# Fitting an antibody to an acidic face of an N-acetyltransferase

Carboxylates are costly to take out of water, whereas nonpolar side chains favor burial. This site on an N-acetyltransferase from Alistipes sp. set the two side by side, and an antibody Fv had to accommodate both. Every structure and binding change described here was computed, and none was measured.

Target sequence: MAKHNVKNNRDEERYEMEVDGELAVIEYDFPQEGVIVLTHTFVPEHLEGRGLGSELVEAVLGDIRDQGWKMVPQCGFVAHYVQRHPQWEELLYNEVTVE

Starting Fv: VH: QVQLQESGPGLVAPSQSLSITCTVSGFSLTSYDVNWVRQPPGKGLEWLGMISDSGRSYYNSALKSRLSISKDNSKSQVFLKMNSLHTDDTARYYCARKGDAPLDYWGQGTTLTVSS VL: DIVLTQSPASLSASVGETVTITCRASGNIFGFLAWYQQKQGKSPQLLVYSASKLADGVPSRFSGSGSGTQYSLKINSLQPEDFGSYYCQHFLRRPWTFGGGTKLEIK

Folding the sequences together gives this model.
């Protein structure tokens, strides 16, 4: 599969990955500077089963690391992803766990 | 000097619509979020919704179908609109700014009475 | 939505006493909690944010603490100007919610 571009749309407060003219997104909130709360993950129904959610999460976590932010994964998809990929636990804000 | 001031109709009949304006000064609506909070007489505070610095709106889940929040950055105004008013909507309505701290500056509020 | 439960709903105390008000969240809010004071007939004013940070100009007799789902506001050596209502509020993520409030009255 070709890697898709993921961008941070600050005006819509979400990360976006365009695939086949549709958007897969991770929505977020910043309760304070340097801390991003990931609130909702959406993958269009006809794009499910292609690993696109995992591709989106990997790109988003990479950007969070590059920005020097900490995160609170309030959406279950990201929380489950971090649980299964412990190298990303270093991004978790304070004592957030993904059990 | 940061200030927020609400203005509204005061008295409205049931089933009609409300429009309240929050006029701000001392800060830009492109740099700060503005929130709406109401307080019925003798009762607690209820968060209604907000509009972000980029113009995206978020709403109280229970009131979402009746609320609309918008703004005009050039006029330094934020607008709260609520449809299908009930007597339960009688309250004092506040606008408040979110900066680095949540709701750090509040308006004085404006009272809405919904009565026939 | 995250529900905040404040206790007590009302409290009587004398000038000079120390009081504690509690706020319980229905889920972990990771310290993203604020406290507001509202005097009779006035707008709310921010006292504490991020669980324990005092807002500018707030006297040091106020302190906030807590983590996870359990938070407290403590007022040492009550003064006459401290009587009124107190509200907690989370700001972890939208929608935000307030606690039901605590009315602090002169004994």
């Amino acid at each position: 599969m070709a890697k898709h571009n993921v961008k941070n749309n600050r005006d819509e407060e979400r990360y976006e990955m365009e695939v086949d003219g549709e958007l897969a997104v991770i929505e977020y909130d910043f309760p304070q500077e340097g801390v991003i709360v990931l609130t909702h993950t959406f993958v269009p129904e006809h794009l499910e089963g292609r690993g696109l959610g995992s591709e989106l999460v990997e790109a988003v976590l990479g950007d969070i690391r590059d920005q020097g932010w900490k995160m609170v994964p309030q959406c279950g998809f990201v929380a489950h992803y971090v649980q299964r990929h412990p190298q990303w636990e270093e991004l978790l804000y304070n004592e957030v766990t993904v059990e | 000097q940061v200030q927020l001031q609400e203005s509204g109709p005061g008295l409205v009949a049931p089933s009609q619509s409300l429009s309240i304006t929050c006029t701000v000064s001392g800060f830009s609506l492109t740099s700060y979020d503005v929130n709406w909070v109401r307080q019925p007489p003798g009762k607690g505070l209820e968060w209604l919704g907000m509009i972000s610095d980029s113009g995206r709106s978020y709403y109280n889940s229970a009131l979402k179908s009746r609320l609309s929040i918008s703004k005009d950055n050039s006029k330094s105004q934020v607008f709260l609109k609520m449809n299908s008013l009930h007597t339960d909507d009688t309250a004092r309505y506040y606008c408040a700014r979110k900066g680095d701290a949540p709701l750090d500056y509040w308006g004085q509020g404006t009272t809405l009475t919904v009565s026939s | 939505d995250i529900v905040l439960t404040q206790s007590p709903a009302s409290l009587s105390a004398s000038v000079g006493e120390t009081v504690t008000i509690t706020c319980r969240a229905s889920g972990n809010i990771f310290g993203f909690l604020a406290w507001y004071q509202q005097k009779q007939g006035k707008s709310p004013q921010l006292l504490v944010y991020s669980a324990s940070k005092l807002a500018d100009g707030v006297p040091s007799r106020f302190s906030g603490s807590g983590s996870g789902t359990q938070y407290s506001l403590k007022i040492n050596s009550l003064q006459p100007e401290d009587f009124g209502s107190y509200y907690c509020q989370h700001f972890l993520r939208r929608p935000w919610t307030f606690g039901g409030g605590t009315k602090l009255e002169i004994k």

HC and LC mark the antibody's heavy and light chains, each numbered sequentially rather than by an antibody scheme. In the starting model, the first baseline, CDR-H2 faced the target's acidic run of D11, E12 and E13. CDR-L1 and CDR-L3 covered a largely nonpolar patch formed by target P31, V35, V37, V72 and Y93.

## The acidic run and the nonpolar patch

The first step combined HC S54D and HC Y58L. The serine had hydrogen-bonded to the backbone of target D11, and the tyrosine to target E13. The variant was a far poorer predicted binder and could not be placed reliably on the target. Putting a carboxylate beside an acidic loop while removing a hydrogen-bond donor was probably unfavorable on both counts.

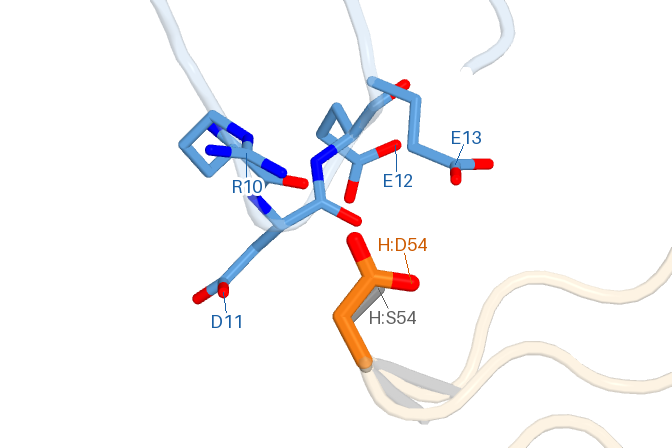
HC S54D laid onto the earlier pose near target D11, E12 and E13, with the old side chain gray, the new one orange and target residues blue. The close-ups each come from a single predicted structure, whose polar contacts are dashed; the text counts only contacts that most of the models share.

Next came LC F30Y and LC R94K. The phenylalanine had rested against target V72, Y93 and V96, while the arginine formed salt bridges with target E13 and D29. This pair was predicted to improve binding and became the baseline. The tyrosine kept the same neighbors, and the lysine kept the salt bridges and a backbone hydrogen bond to D29, with less packing there. Aromatic character and charge were preserved, but the contacts did not explain the gain.

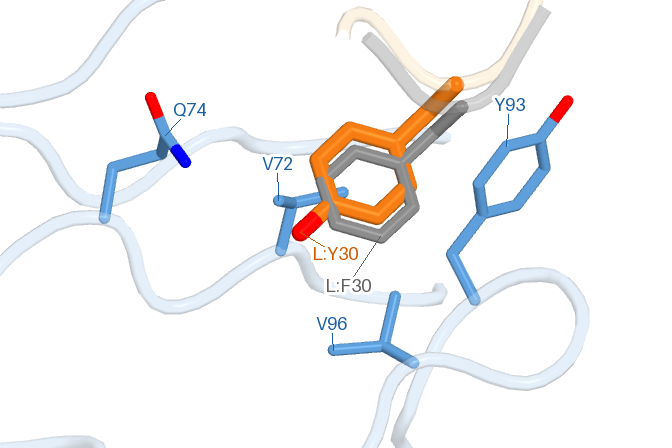
LC F30Y beside target V72, Y93 and V96.

HC R56T and LC L92N replaced an arginine hydrogen-bonded to the backbone of target E12 and a leucine lying against target V37. The design came out far behind in the prediction, with no dependable binding geometry. Threonine lacks arginine's reach and charge, and a polar amide probably made a poor neighbor for valine.

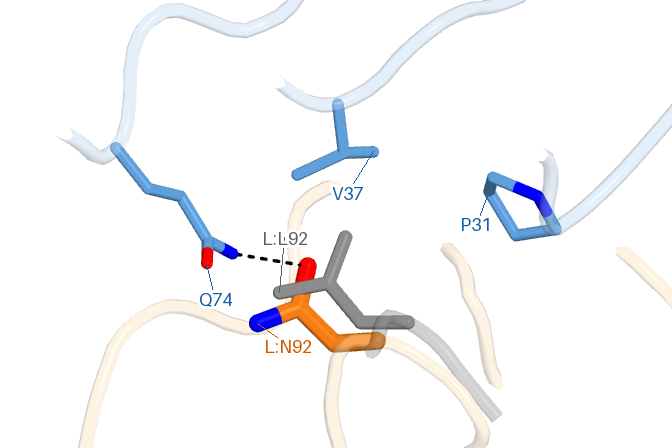
LC L92N near target P31, V37 and Q74.

HC S54I changed the serine at target D11, while LC F32L changed a ring nestled among target P31, Q32, V35 and Y93. Much weaker binding was expected, and the model settled on no clear arrangement. Leucine may have filled the ring's space poorly, though the loss of the serine hydroxyl could also have mattered.

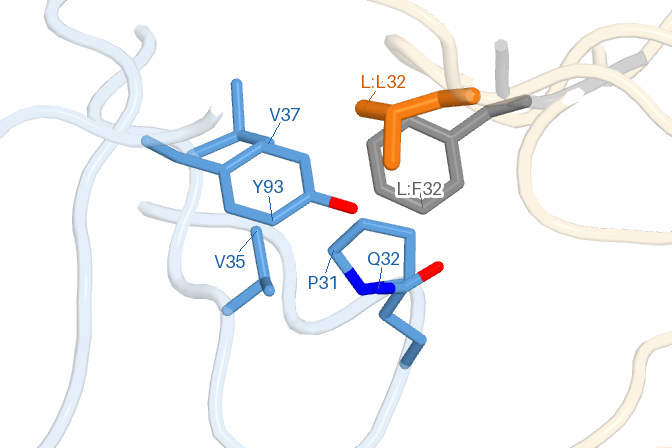
LC F32L among target P31, Q32, V35 and Y93.

## Around target P31 and V37

LC F91G and LC L92V altered adjacent residues that had leaned on target P31 and V37, respectively. Together they were predicted to impair binding severely. Both replacements only grazed the target. LC Y30 also lost target Y93, LC K94 lost its backbone hydrogen bond to target D29, and HC D100 came near the like-charged target E33. Removing bulk here seemed to unsettle the wider interface.

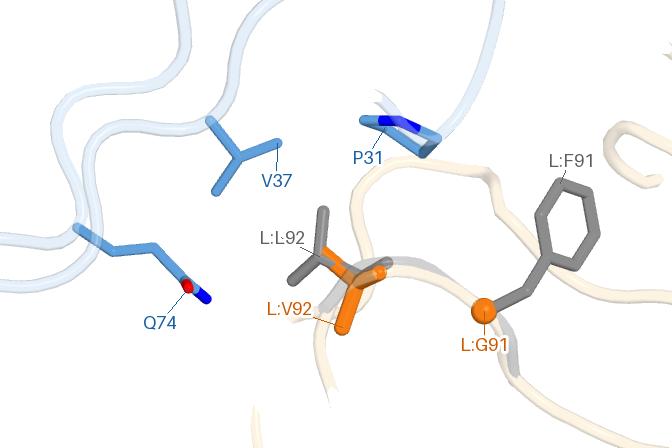
LC F91G and LC L92V facing target P31, V37 and Q74.

The following step paired HC Y58N, at the hydrogen bond to target E13, with LC L92G, at the contact with target V37. The result was a much poorer predicted binder whose position remained uncertain. Asparagine was perhaps too short to reach E13, and glycine offered no side chain to cover V37.

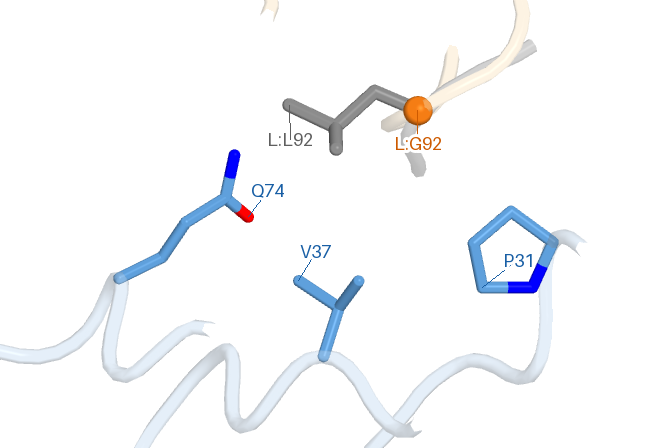
LC L92G near target P31, V37 and Q74.

## CDR-H2 and the light-chain contacts

HC R56L and LC Y30S exchanged the arginine at target E12 and the ring against target V72, Y93 and V96. In the prediction, this variant fell far behind the baseline. Leucine lay against target E12 and E13 without the hydrogen bond, and serine merely brushed target V72, Y93 and E95. Either the lost polar interaction or the lost aromatic surface could have been responsible.

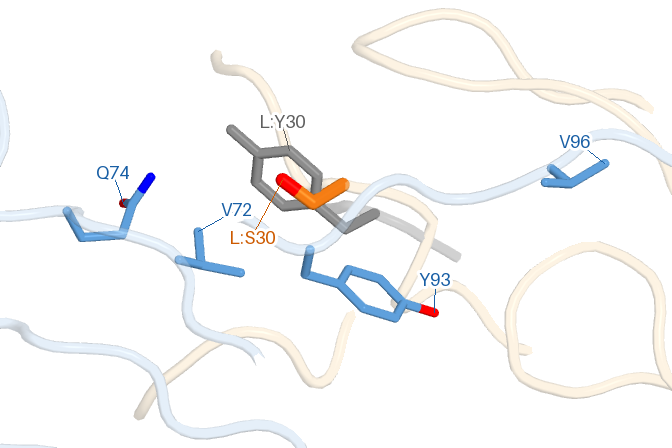
LC Y30S beside target V72, Y93 and V96.

HC R56G and LC R93Y replaced two arginines, the first at target E12 and the second against target D29 and T39. Predicted binding dropped sharply. Glycine made no lasting contact, and although the new tyrosine covered D29 and T39 and reached target Q74, LC Y30 slipped off target Y93. Giving up positive charge on so acidic a surface probably outweighed any added packing.

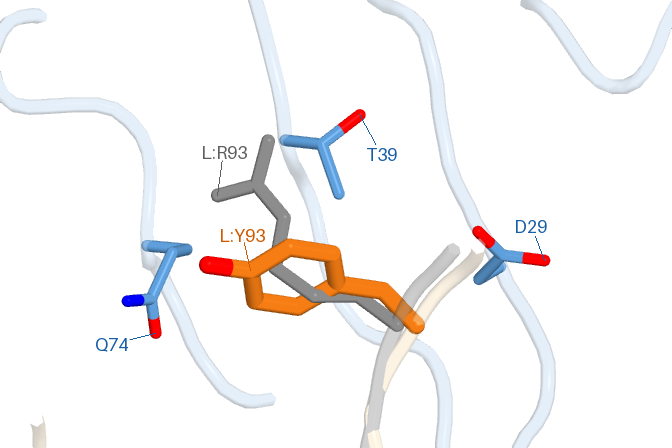
LC R93Y with target D29, T39 and Q74.

HC S54K and HC R56K put lysines where serine and arginine had hydrogen-bonded to the backbones of target D11 and E12. The design was expected to be a stronger binder, and both mutations joined the baseline. HC K54 rested against D11 without the serine's hydrogen bond, while HC K56 retained the backbone bond and added a salt bridge to E12. Better charge complementarity was the likely reason, although neither lysine was tested alone.

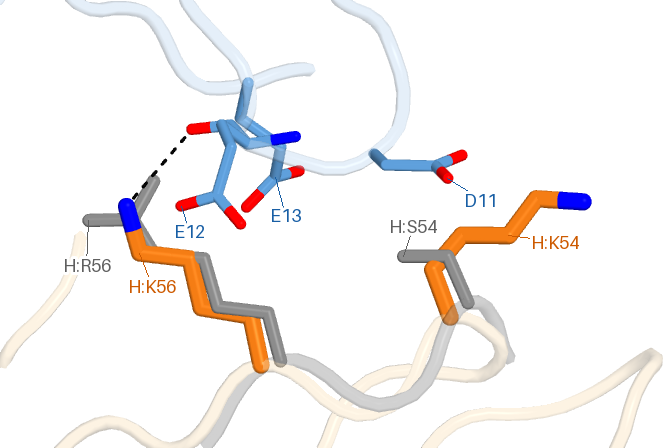
HC S54K and HC R56K alongside target D11, E12 and E13.

HC K56E then reversed the charge paired with target E12, and LC Y30R replaced a ring that now touched target V72, Y93 and E95. The combination was predicted to impair binding greatly, leaving no trustworthy model of the complex. Glutamate presumably repelled E12, and arginine may have been a poor substitute for a flat aromatic face.

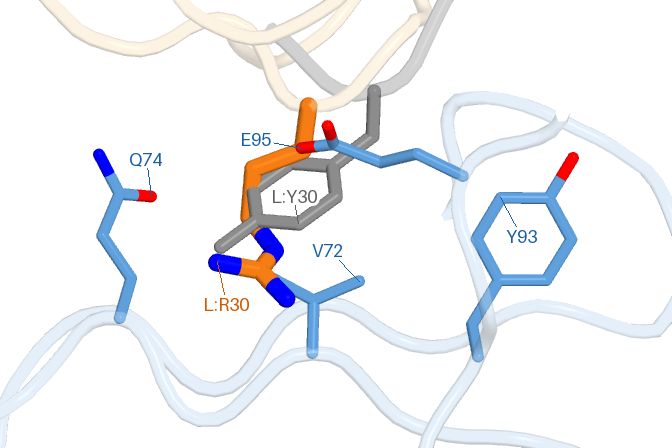
LC Y30R near target V72, Y93 and E95.

HC Y58F removed the hydroxyl from the tyrosine hydrogen-bonded to target E13, and LC F91L replaced the ring on target P31. This design came out far behind in the prediction. Phenylalanine still touched E13 but could not donate the bond, and leucine scarcely reached P31. Each seemingly conservative mutation gave up a specific interaction, which plausibly explained the loss.

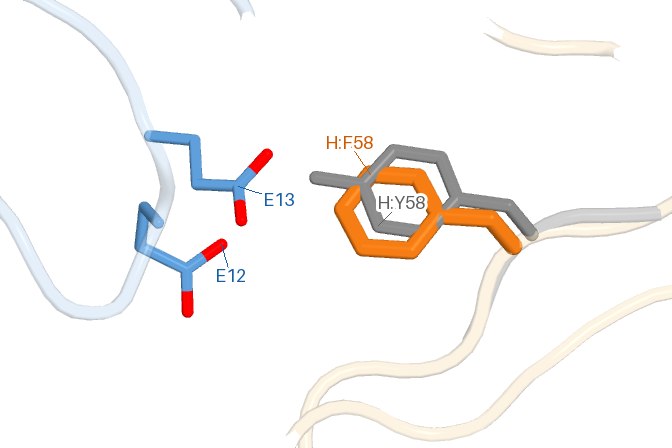
HC Y58F beside target E12 and E13.

## CDR-L2 and the target's C-terminal tail

LC A51R lengthened a residue with no persistent target contact, while LC F91D put an acid in place of the ring on target P31. The variant was a poorer predicted binder. Arginine formed a salt bridge with target E95, but aspartate hardly met P31. The bridge may have offset some lost packing, since the decline was milder than in the earlier steps involving LC F91.

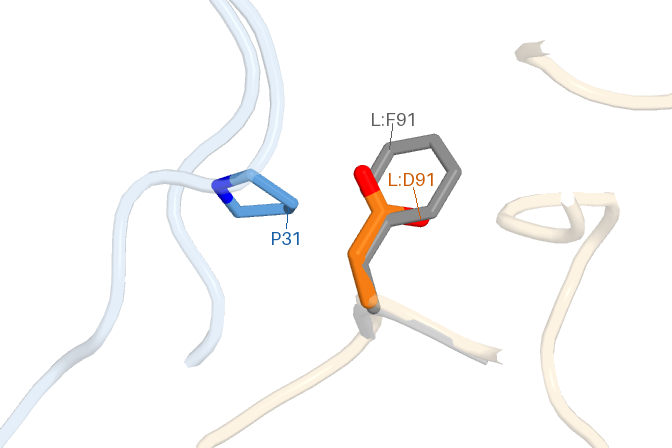
LC F91D next to target P31.

LC A51M changed the same alanine, this time with LC F32Y at the ring among target P31, Q32, V35 and Y93. A far weaker binder was expected, and its orientation could not be established. The added hydroxyl may have fitted badly in that snug setting, although an effect of the methionine could not be excluded.

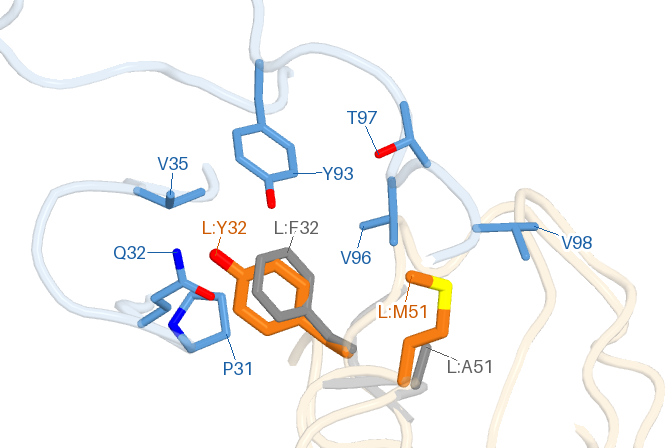
LC F32Y and LC A51M laid onto the earlier pose, with target P31, Q32, V35, Y93 and V98.

HC K98L and LC S52H altered a lysine that had no stable target contact in this baseline and a serine that just skimmed target E99. They were predicted to impair binding heavily, and no reliable placement emerged. Such sparse contacts did not explain the result, though the lysine might have supplied longer-range attraction.

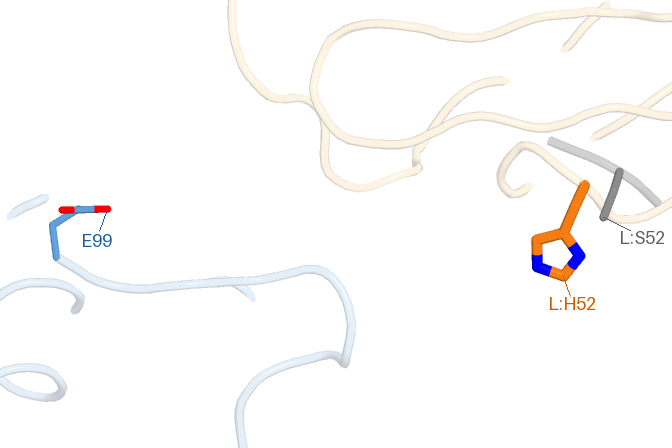
LC S52H near target E99.

## CDR-L3 across the target's strands

HC K56Y and LC F91W replaced the lysine bridged to target E12 and the phenylalanine on target P31. The prediction put this pair far behind the baseline. Tryptophan stayed on P31 and hydrogen-bonded to its backbone, tyrosine bonded to target D11, and LC R93 bonded to target Q74. However, the E12 interactions disappeared and HC K54 lost its contact with D11, so the new hydrogen bonds were apparently insufficient compensation.

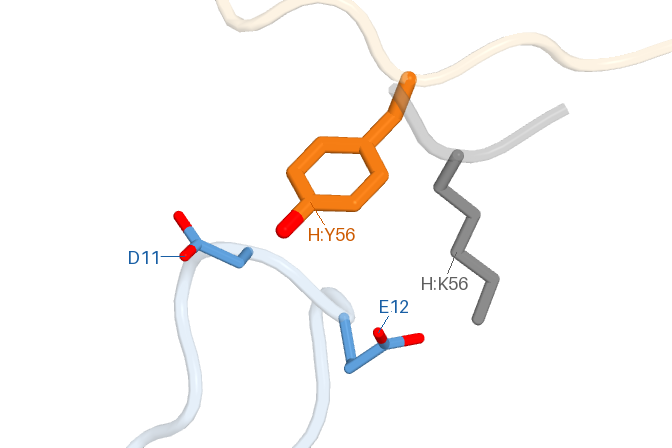
HC K56Y beside target D11 and E12.

LC F91L was tried again with LC L92D, changing the ring on target P31 and a leucine that now spanned target V37 and Q74. This gave a much poorer predicted binder with no well-defined pose. Less cover for the proline, together with a carboxylate beside valine, probably suited the nonpolar patch badly.

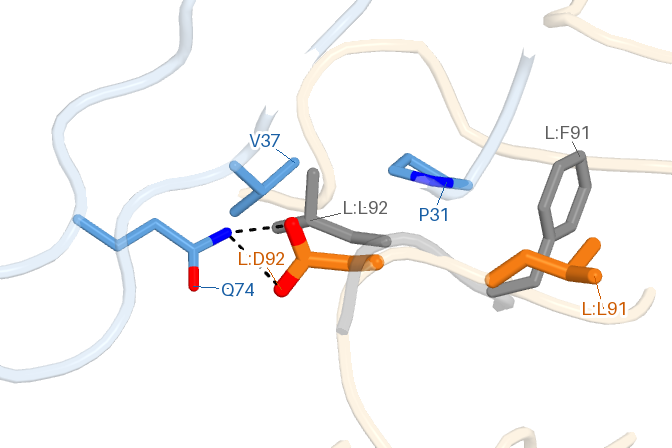
LC F91L and LC L92D near target P31, V37 and Q74.

LC S52V and LC R93W replaced the serine at the fringe of target E99 and the arginine lying against target T39. Binding was expected to be much weaker. Valine reached target V98, tryptophan spread over target D29, T39 and Q74, and the LC G31 backbone bonded to target E95, while LC L92 lost Q74. As with tyrosine at LC position 93, extra contact seemingly could not replace the positive charge.

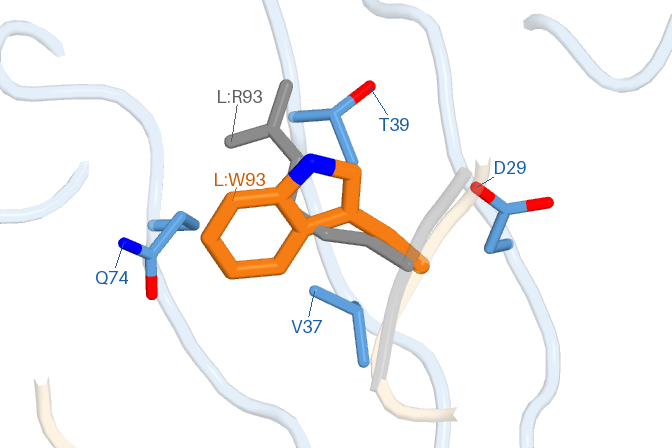
LC R93W with target D29, T39 and Q74.

LC A51I and LC L92M changed the alanine that stood clear of the target and the leucine against target V37 and Q74. Predicted binding was essentially unchanged, so the baseline was kept. Isoleucine only brushed target E95, and methionine preserved the leucine's contacts, suggesting that a nonpolar chain of similar size could serve there.

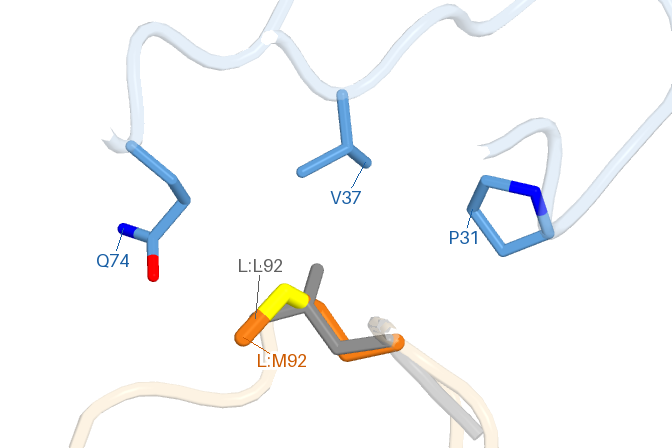
LC L92M facing target P31, V37 and Q74.

## The interface as a whole

The best design carried HC S54K, HC R56K, LC F30Y and LC R94K. It was a far better predicted binder than the starting Fv, and its interface was modelled with confidence.

Final Fv: VH: QVQLQESGPGLVAPSQSLSITCTVSGFSLTSYDVNWVRQPPGKGLEWLGMISDKGKSYYNSALKSRLSISKDNSKSQVFLKMNSLHTDDTARYYCARKGDAPLDYWGQGTTLTVSS VL: DIVLTQSPASLSASVGETVTITCRASGNIYGFLAWYQQKQGKSPQLLVYSASKLADGVPSRFSGSGSGTQYSLKINSLQPEDFGSYYCQHFLRKPWTFGGGTKLEIK

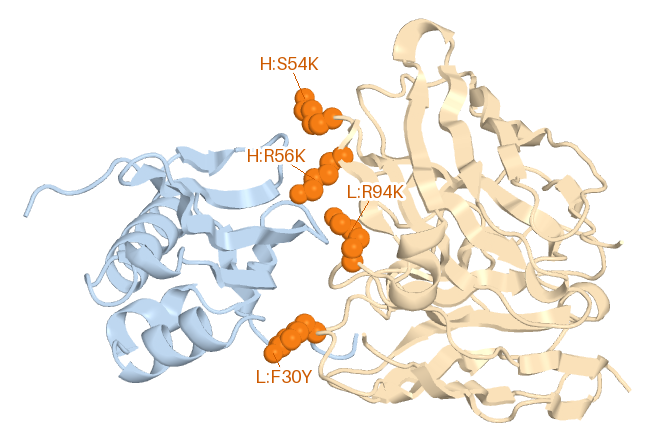
The final complex, with the target pale blue, the antibody pale orange and the side chains that differ from the start as orange spheres.

Because mutations always came in pairs, preferences at single positions remained inferences. Against the acidic residues, the predictions favored positive charges and hydrogen-bond donors: HC K54 and HC K56 at target D11 and E12, the HC Y58 hydroxyl at target E13, and LC K94 between target E13 and D29. They also favored keeping LC R93 beside target T39, and possibly HC K98.

Over the nonpolar patch, they favored aromatic rings, with LC Y30 on target V72 and Y93 and with LC F32 and LC F91 around target P31. Leucine or methionine at LC position 92 suited target V37. The predictions argued against adding acidic residues, shrinking these packing side chains, or trading a positive charge for a bulky ring, even when the ring touched more of the target.